# Antibody side chains against an archaeal DUF59 protein

The surface this antibody covers has three parts: a helical face with basic side chains around a small nonpolar patch, a stretch of beta strand beside it, and an acidic loop. It belongs to a DUF59 domain-containing protein from Archaea, and the binder is an Fv, a pair of heavy-chain and light-chain variable domains.

Target sequence: MSRKKRDYAARNLARILKERTDPHGYPMNDEGIVRRLTISDEGDVKMWLKPKMAHCPCCLHDMLLLKEEIGSQRGVSSVKFKIVDIPGSEEWDAALS

Starting Fv: VH: EVQLVESGGGLVQPGGSLRLSCAASGFTFSDYSMNWVRQAPGKGLEWVSYISRKSEYIYYADSVKGRFTISRDNAKNSLYLQMNSLRAEDTAVYYCARIELPILPFGALDHWGQGTLVTVSS VL: DIQLTQSPSSLSASVGDRVTITCQASQDIEEFLNWYQQKPGKAPKLLIYDASYLQTGVPSRFSGSGSGTDFTFTISSLQPEDIATYYCQQSYGYNVTTFGGGTKVEIK

Computed backbone of the complex, before any changes:
Amino acid sequence: MSRKKRDYAARNLARILKERTDPHGYPMNDEGIVRRLTISDEGDVKMWLKPKMAHCPCCLHDMLLLKEEIGSQRGVSSVKFKIVDIPGSEEWDAALS
Amino acid sequence: EVQLVESGGGLVQPGGSLRLSCAASGFTFSDYSMNWVRQAPGKGLEWVSYISRKSEYIYYADSVKGRFTISRDNAKNSLYLQMNSLRAEDTAVYYCARIELPILPFGALDHWGQGTLVTVSS
Amino acid sequence: DIQLTQSPSSLSASVGDRVTITCQASQDIEEFLNWYQQKPGKAPKLLIYDASYLQTGVPSRFSGSGSGTDFTFTISSLQPEDIATYYCQQSYGYNVTTFGGGTKVEIK
């Protein structure tokens, strides 16, 4: 069932974020990073993220790796990131698309 | 099955105190942000308080700020609401409710307890 | 704070009727609006999350639509068990959530 797919995606997402740190050692399960989240019954994941640092090329690269890791998980059909609440968010969005 | 069970409601005089508890089972409690929502008799739903997964972020409705304290004990799968300086307008059924997805700071409230009644009256 | 205005405050309809309830936000909240059903003496039950997605186990006669400031909740064919009060709730705010005033639905 399609709901089962959403449940798998949500659990895998939570596990990945609990276990991961950014390049500066900040935990990815920090309660200020994931600002919004939607997961469709088809496994389409959309995440609104606030980076800890507004200008951080290594952080941007790490988010590309994160996106790929999430995209490989059971229950996930697609991943879209939207960067929010920092200057230059559109440049980040372009790089993460 | 996800379950949330509130307890600790009762009759209390104005100015009194009461502590509500919410026992959680059937899910990984520490992964979810939690809320208290209340409903006065015959009235609509009013959000009361929020606590994040690790208690790093705590918010209150203006009507209860300074009088109520939300807390959680993740080792005991329990959520609490300490209510002090109670007033007649705090009379309500108090629900605990879970944010719908793990890690998500705010969202829909996908599971609710059955509520516990607090009556503040002389 | 983000105010939610539900309309109507109450309505009465016949079994089989299409019922429509609206919720208007005081600012753009994107799609982050949720709908709840509350039967007398019971806790609220989530029906619709993120404007249009049906919660597991909810009958398909319930639906939601909208984004921005104007949202609609629809029961395509009202059933006797749908007697309840319906609430919208915004989950856009990071530190405050709010509920609409509720819409009481009765059967004629």

Numbering is sequential along each chain and follows no antibody scheme. Every structure and every effect on binding described here comes from a prediction model, and none is measured. Each mutant is built on and compared with the baseline, meaning the best design so far.

## The rim of the interface

The first mutant has proline in place of heavy-chain Asp31 and glutamine in place of light-chain Thr56, and it is a far poorer predicted binder. In the baseline, Asp31 forms a salt bridge with target Lys18, while Thr56 has no consistent contact. The model cannot place the mutant on the target with confidence. Proline removes the charge and constrains the CDR-H1 backbone, which makes it the likelier cause, though the swaps are not tested apart.

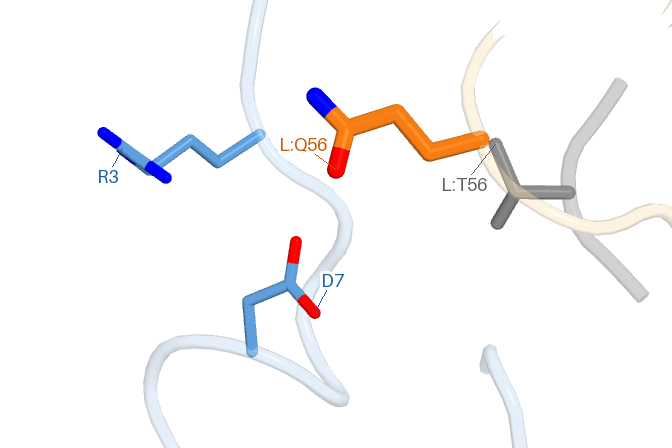
Glutamine in place of light-chain Thr56 near target Arg3 and Asp7, with the old side chain gray, the new one orange and target residues blue. The close-ups each come from a single predicted structure, whose polar contacts are dashed; the text counts only contacts that most of the models share.

Valine in place of heavy-chain Ile99, together with asparagine in place of light-chain Tyr53, is predicted to be beneficial. Position 99 makes no lasting contact either way. Tyr53 rests against target Ser40, a contact that asparagine gives up, and heavy-chain Tyr57 now reaches target Gly32. These small changes do not really explain the gain. Both swaps enter the baseline.

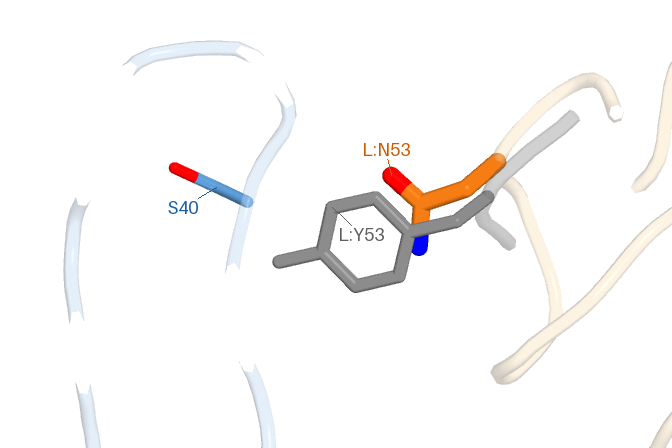
Asparagine in place of light-chain Tyr53, with target Ser40.

## The acidic loop and the first helix

Three heavy-chain swaps, histidine in place of Ser52, serine in place of Arg53 and glutamine in place of Leu104, together underperform in silico. In the baseline, Ser52 hydrogen-bonds to target Glu31, while Arg53 forms a salt bridge with that glutamate and bonds to the backbone of target Asn29. His52 takes over the Asn29 bond, but Ser53 loses touch with the target, and heavy-chain Lys54 and Glu56 lose their backbone bonds to Glu31. Gln104 trades packing on target Arg36 and Leu37 for a bond to the Leu37 backbone. The looser hold of CDR-H2 on Glu31 is a plausible cause.

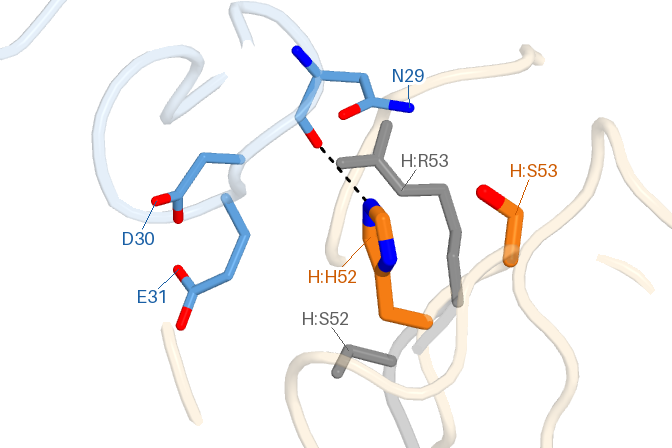
Histidine and serine in place of heavy-chain Ser52 and Arg53, with target Asn29, Asp30 and Glu31.

Aspartate in place of heavy-chain Glu100, on its own, is predicted to diminish binding. Either acid forms a salt bridge with target Arg6, but further along CDR-H3, Pro105 comes away from target Val34. The shorter side chain may shift the loop in this baseline.

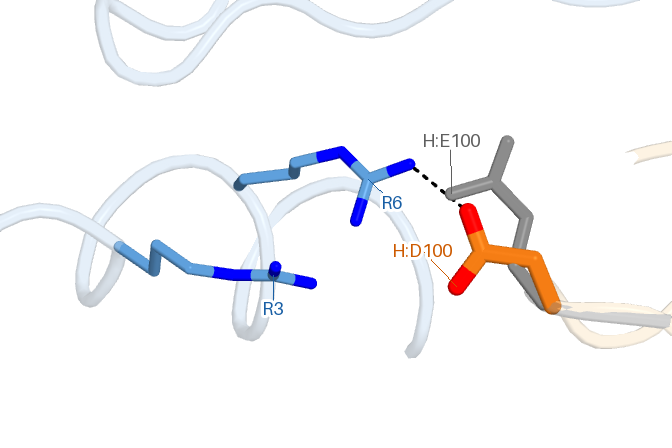
Aspartate in place of heavy-chain Glu100, with target Arg3 and Arg6.

## Along the strand

Tryptophan in place of heavy-chain Leu104, paired with tyrosine in place of light-chain Asp50, is predicted to be strongly deleterious. Leu104 lies against target Arg36 and Leu37, and Asp50 only grazes target Thr38. No reliable bound structure emerges for the mutant. Two large rings aimed at the same strand may crowd it, although neither can be blamed individually.

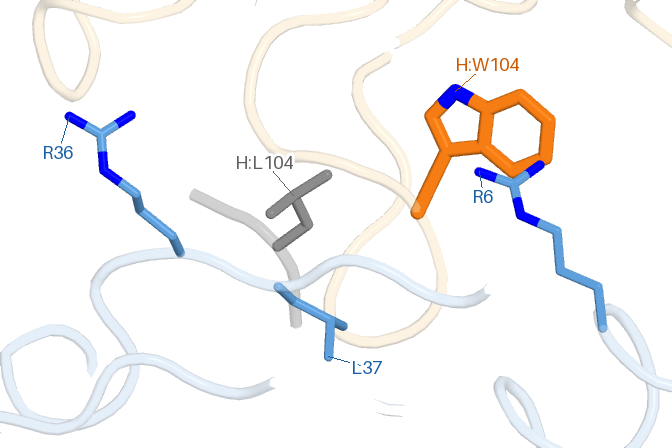
Tryptophan in place of heavy-chain Leu104, laid onto the baseline pose, with target Arg6, Arg36 and Leu37.

Arginine in place of light-chain Tyr94 is predicted to be neutral. The tyrosine in CDR-L3 packs against target Arg35 and Arg36. Arginine brings a positive charge close to both, yet also forms a salt bridge with target Asp85, so attraction and repulsion may roughly cancel. The baseline keeps tyrosine.

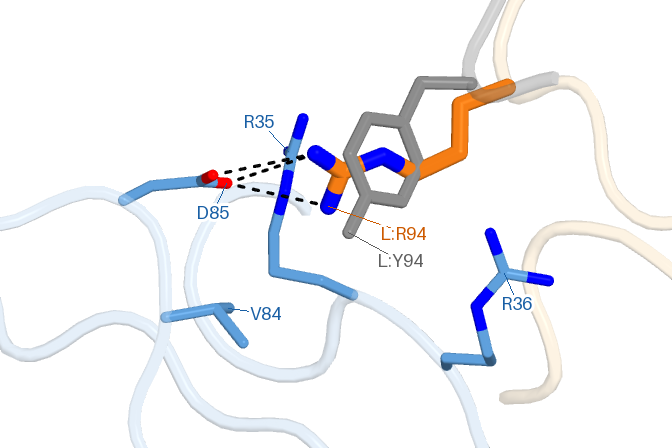
Arginine in place of light-chain Tyr94, with target Arg35, Arg36, Val84 and Asp85.

With threonine in place of heavy-chain Lys54 and phenylalanine in place of heavy-chain Leu104, the Fv is a poorer predicted binder. Thr54 still holds target Glu31, adding a hydrogen bond there, but lacks the lysine's bond to target Asn29. Phe104 leaves target Arg36 and lies across Leu37, Thr38 and Ile39. Light-chain Ser91 gains a backbone bond to Arg36, while heavy-chain Glu56 slips off Glu31 and heavy-chain Pro102 off target Ala10. The ring may be displacing CDR-H3, but the threonine could equally be responsible.

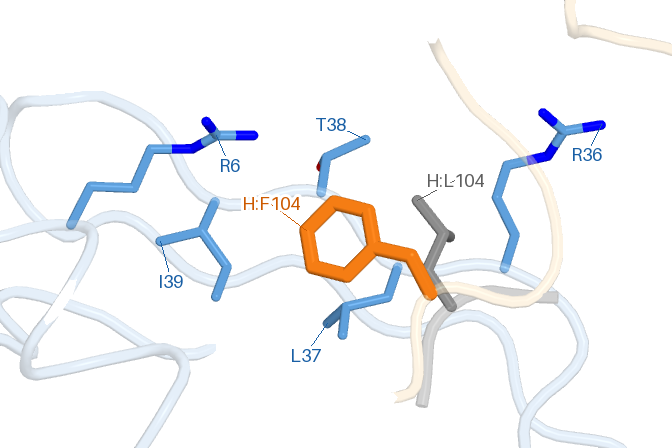
Phenylalanine in place of heavy-chain Leu104, with target Arg6, Arg36, Leu37, Thr38 and Ile39.

## Around the target's charged side chains

Glutamate in place of heavy-chain Asp31 plus glutamine in place of heavy-chain Arg53 is predicted to be very harmful. The original residues form salt bridges with target Lys18 and Glu31, respectively, and the mutant's position on the target is too uncertain to read contacts from. Glutamate preserves its charge whereas glutamine does not, so suspicion falls mainly on the loss of arginine.

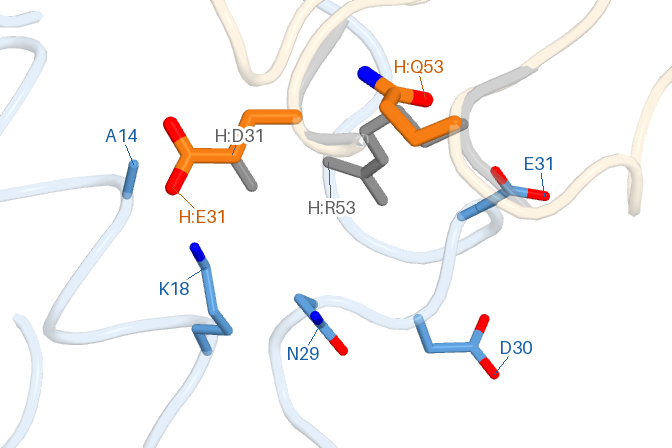
Glutamate and glutamine in place of heavy-chain Asp31 and Arg53, laid onto the baseline pose, with target Lys18, Asn29, Asp30 and Glu31.

Lysine in place of heavy-chain Arg53, with aspartate in place of light-chain Ser91, underperforms badly in silico. Lysine keeps the packing and backbone bond to target Glu31 but loses the salt bridge and the bond to target Asn29. Arginine's broad guanidinium group probably bridges these partners in a way that a single amine cannot. Asp91 bonds through its backbone to target Arg36, which serine only brushes, but heavy-chain Leu104 and light-chain Tyr92 stop packing on that arginine. Either swap could account for the drop.

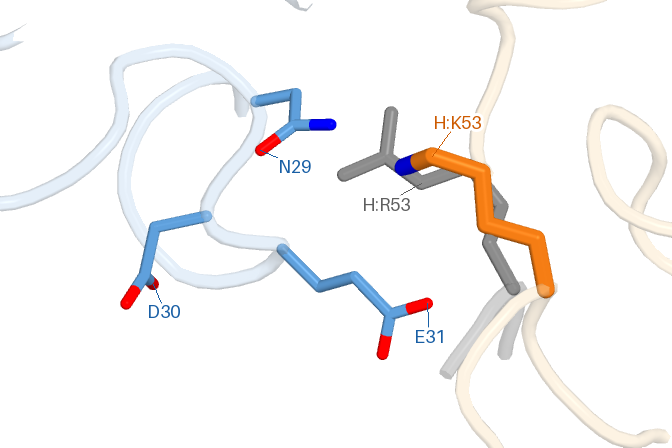
Lysine in place of heavy-chain Arg53, with target Asn29, Asp30 and Glu31.

Glycine in place of light-chain Ser91, alone, is predicted to diminish binding sharply. Both residues make only glancing contact with target Arg36, and the loss of heavy-chain Glu56 packing on target Glu31 seems too small to explain the result. Serine may help hold CDR-L3 in a shape that flexible glycine does not maintain.

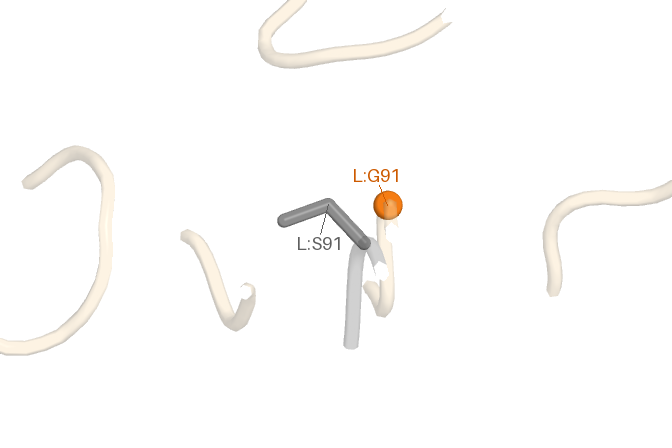
Glycine in place of light-chain Ser91, with no target residue near enough to draw.

## CDR-H3 and CDR-L3 at the strand

Valine in place of heavy-chain Leu104 is predicted to be harmless, with no real gain. It keeps the contact with target Leu37 and gives up the one with target Arg36. Light-chain Ser91 gains a backbone bond to Arg36 as light-chain Tyr92 stops packing there, apparently an even trade. Leucine stays.

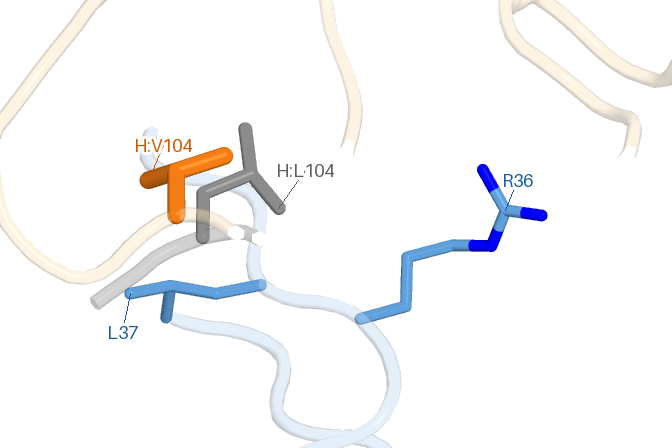
Valine in place of heavy-chain Leu104, with target Arg36 and Leu37.

Alanine in place of heavy-chain Leu104 outperforms the baseline in silico. Like valine, it touches only target Leu37, and light-chain Ser91 and Tyr92 make the same trade. This time heavy-chain Pro105 also moves from target Val34 onto Arg36, while heavy-chain Tyr57 leaves target Gly32. A methyl group may let CDR-H3 settle closer to the strand, which would fit the poorer predictions for mutants with larger residues here. Alanine joins the baseline.

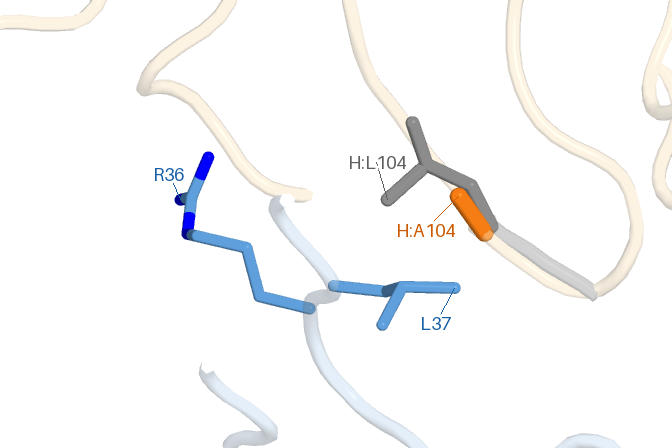
Alanine in place of heavy-chain Leu104, with target Arg36 and Leu37.

Isoleucine in place of heavy-chain Val99, threonine in place of heavy-chain Leu101 and proline in place of light-chain Val96 make a much poorer predicted binder. Positions 99 and 96 have no stable target contact before or after. Leu101 packs against target Arg6, Leu37 and Thr38, between helix and strand, whereas threonine hydrogen-bonds to Arg6 and touches Leu37 and Ile39. Light-chain Tyr94 also comes off target Arg36. A smaller, polar residue may fill this site poorly, or proline may distort CDR-L3.

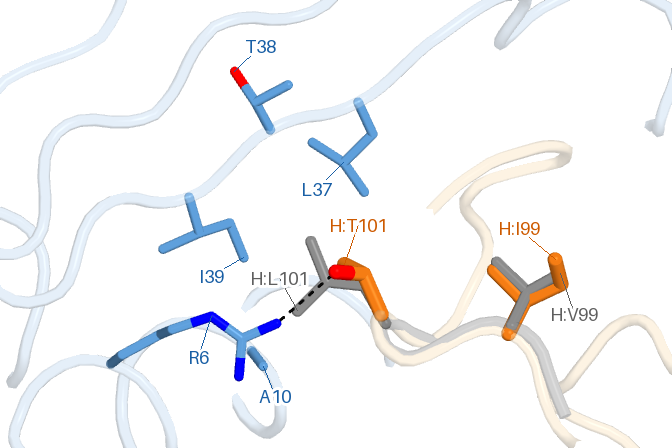
Isoleucine and threonine in place of heavy-chain Val99 and Leu101, with target Arg6, Ala10, Leu37, Thr38 and Ile39.

Aspartate in place of heavy-chain Glu100, glutamine in place of light-chain Glu31 and histidine in place of light-chain Tyr94 are together predicted to boost binding. Asp100 keeps the salt bridge with target Arg6, and light-chain position 31 has no consistent contact either way. His94 hydrogen-bonds to target Arg36, where tyrosine only packs. That bond is an appealing explanation, but no mutant isolates it. Since Asp100 alone is predicted to be harmful in the earlier baseline, it may be a passenger here or may suit the loop containing Ala104. All three swaps are carried forward.

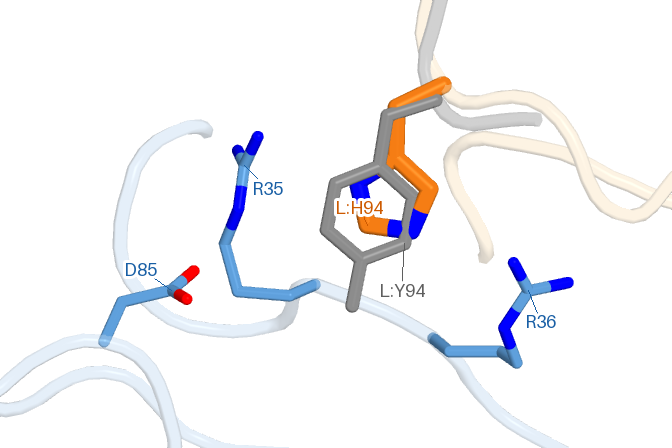
Histidine in place of light-chain Tyr94, with target Arg35, Arg36 and Asp85.

## CDR-H2 and the acidic loop

Asparagine in place of heavy-chain Ser52, histidine in place of heavy-chain Arg53 and glutamine in place of light-chain Tyr92 are predicted to be deleterious as a set. Asn52 preserves the hydrogen bond to target Glu31, and Gln92 the backbone bond to target Arg36. His53 still bonds to the backbone of target Asn29 but lets go of Glu31, and heavy-chain Lys54 and Glu56 lose their backbone bonds to it. New bonds from heavy-chain Tyr50 to Glu31 and heavy-chain Tyr57 to target Asp30 apparently do not make up for this.

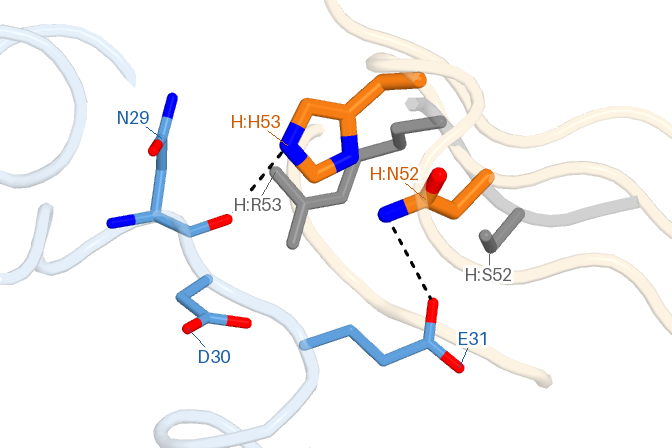
Asparagine and histidine in place of heavy-chain Ser52 and Arg53, with target Asn29, Asp30 and Glu31.

Aspartate in place of heavy-chain Glu56 is predicted to be neutral and is not kept. It retains the backbone bond to target Glu31 and stays near that like charge, but no longer packs on it or approaches target Asp30. Heavy-chain Tyr57 regains target Gly32, and heavy-chain Ile103 leaves target Leu17. Less repulsion may be offsetting less packing.

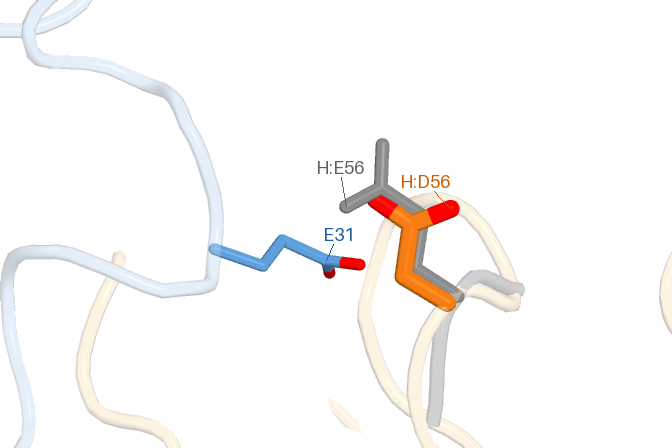
Aspartate in place of heavy-chain Glu56, with target Glu31.

## The helical face

Leucine in place of heavy-chain Ile103 performs about as well as the baseline in silico. Both cover target Ala14 and Leu17, with leucine touching target Lys18 instead of Val34. This nonpolar patch seems to accept either shape, and isoleucine stays.

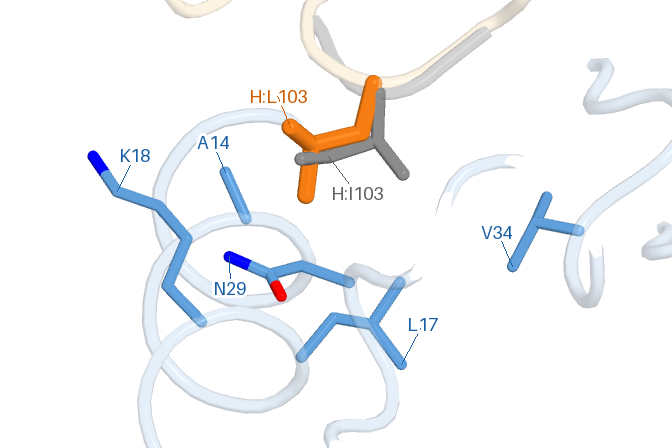
Leucine in place of heavy-chain Ile103, with target Ala14, Leu17, Lys18, Asn29 and Val34.

Serine in place of heavy-chain Thr28 and phenylalanine in place of light-chain Tyr49 are predicted to be harmless but bring no benefit, so neither is kept. Position 28 just skims target Lys18 either way. Phenylalanine, in the framework, loses the hydroxyl's bond to target Asp41 but still packs against target Arg6, suggesting that the bond is dispensable.

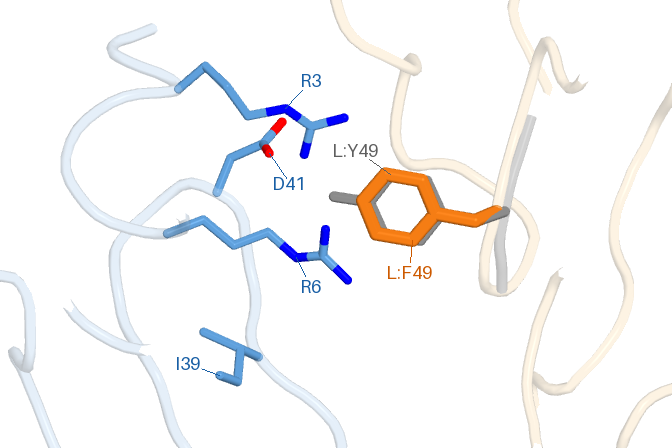
Phenylalanine in place of light-chain Tyr49, with target Arg3, Arg6, Ile39 and Asp41.

## The whole interface

The best design carries heavy-chain Val99, Asp100 and Ala104 and light-chain Gln31, Asn53 and His94. It is a far better predicted binder than the starting Fv, with a confidently modelled interface in which light-chain Gln55 and Thr56 also hydrogen-bond to target Arg3.

Final Fv: VH: EVQLVESGGGLVQPGGSLRLSCAASGFTFSDYSMNWVRQAPGKGLEWVSYISRKSEYIYYADSVKGRFTISRDNAKNSLYLQMNSLRAEDTAVYYCARVDLPIAPFGALDHWGQGTLVTVSS VL: DIQLTQSPSSLSASVGDRVTITCQASQDIEQFLNWYQQKPGKAPKLLIYDASNLQTGVPSRFSGSGSGTDFTFTISSLQPEDIATYYCQQSYGHNVTTFGGGTKVEIK

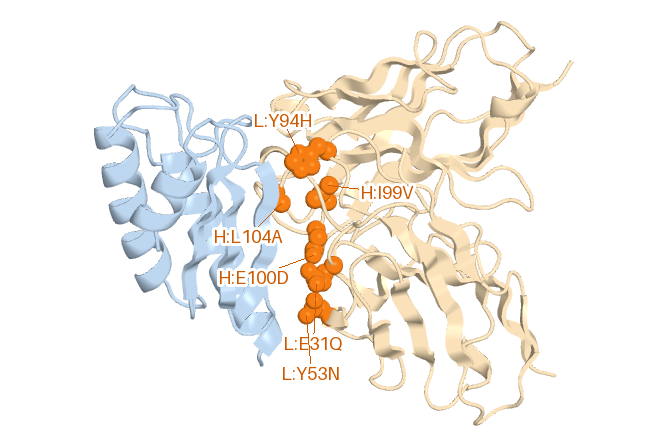
The final complex, with the target pale blue, the binder pale orange and side chains that differ from the start as orange spheres.

At the acidic loop, the predictions favor heavy-chain Arg53 reaching target Glu31 and Asn29, supported by heavy-chain Ser52 and Lys54. Every mutant lacking that arginine underperforms in silico, though each carries other swaps too. On the helical face, they favor acids at heavy-chain 31 and 100 opposite target Lys18 and Arg6, a ring at light-chain 49 against Arg6, and aliphatic side chains at heavy-chain 101 and 103.

Along the strand, the predictions favor a very small residue at heavy-chain 104 against target Leu37, with light-chain Ser91, Tyr92 and His94 hydrogen-bonding to target Arg36. They argue against glycine at light-chain 91 and, less directly, against bulky rings facing the strand and new prolines at heavy-chain 31 or light-chain 96.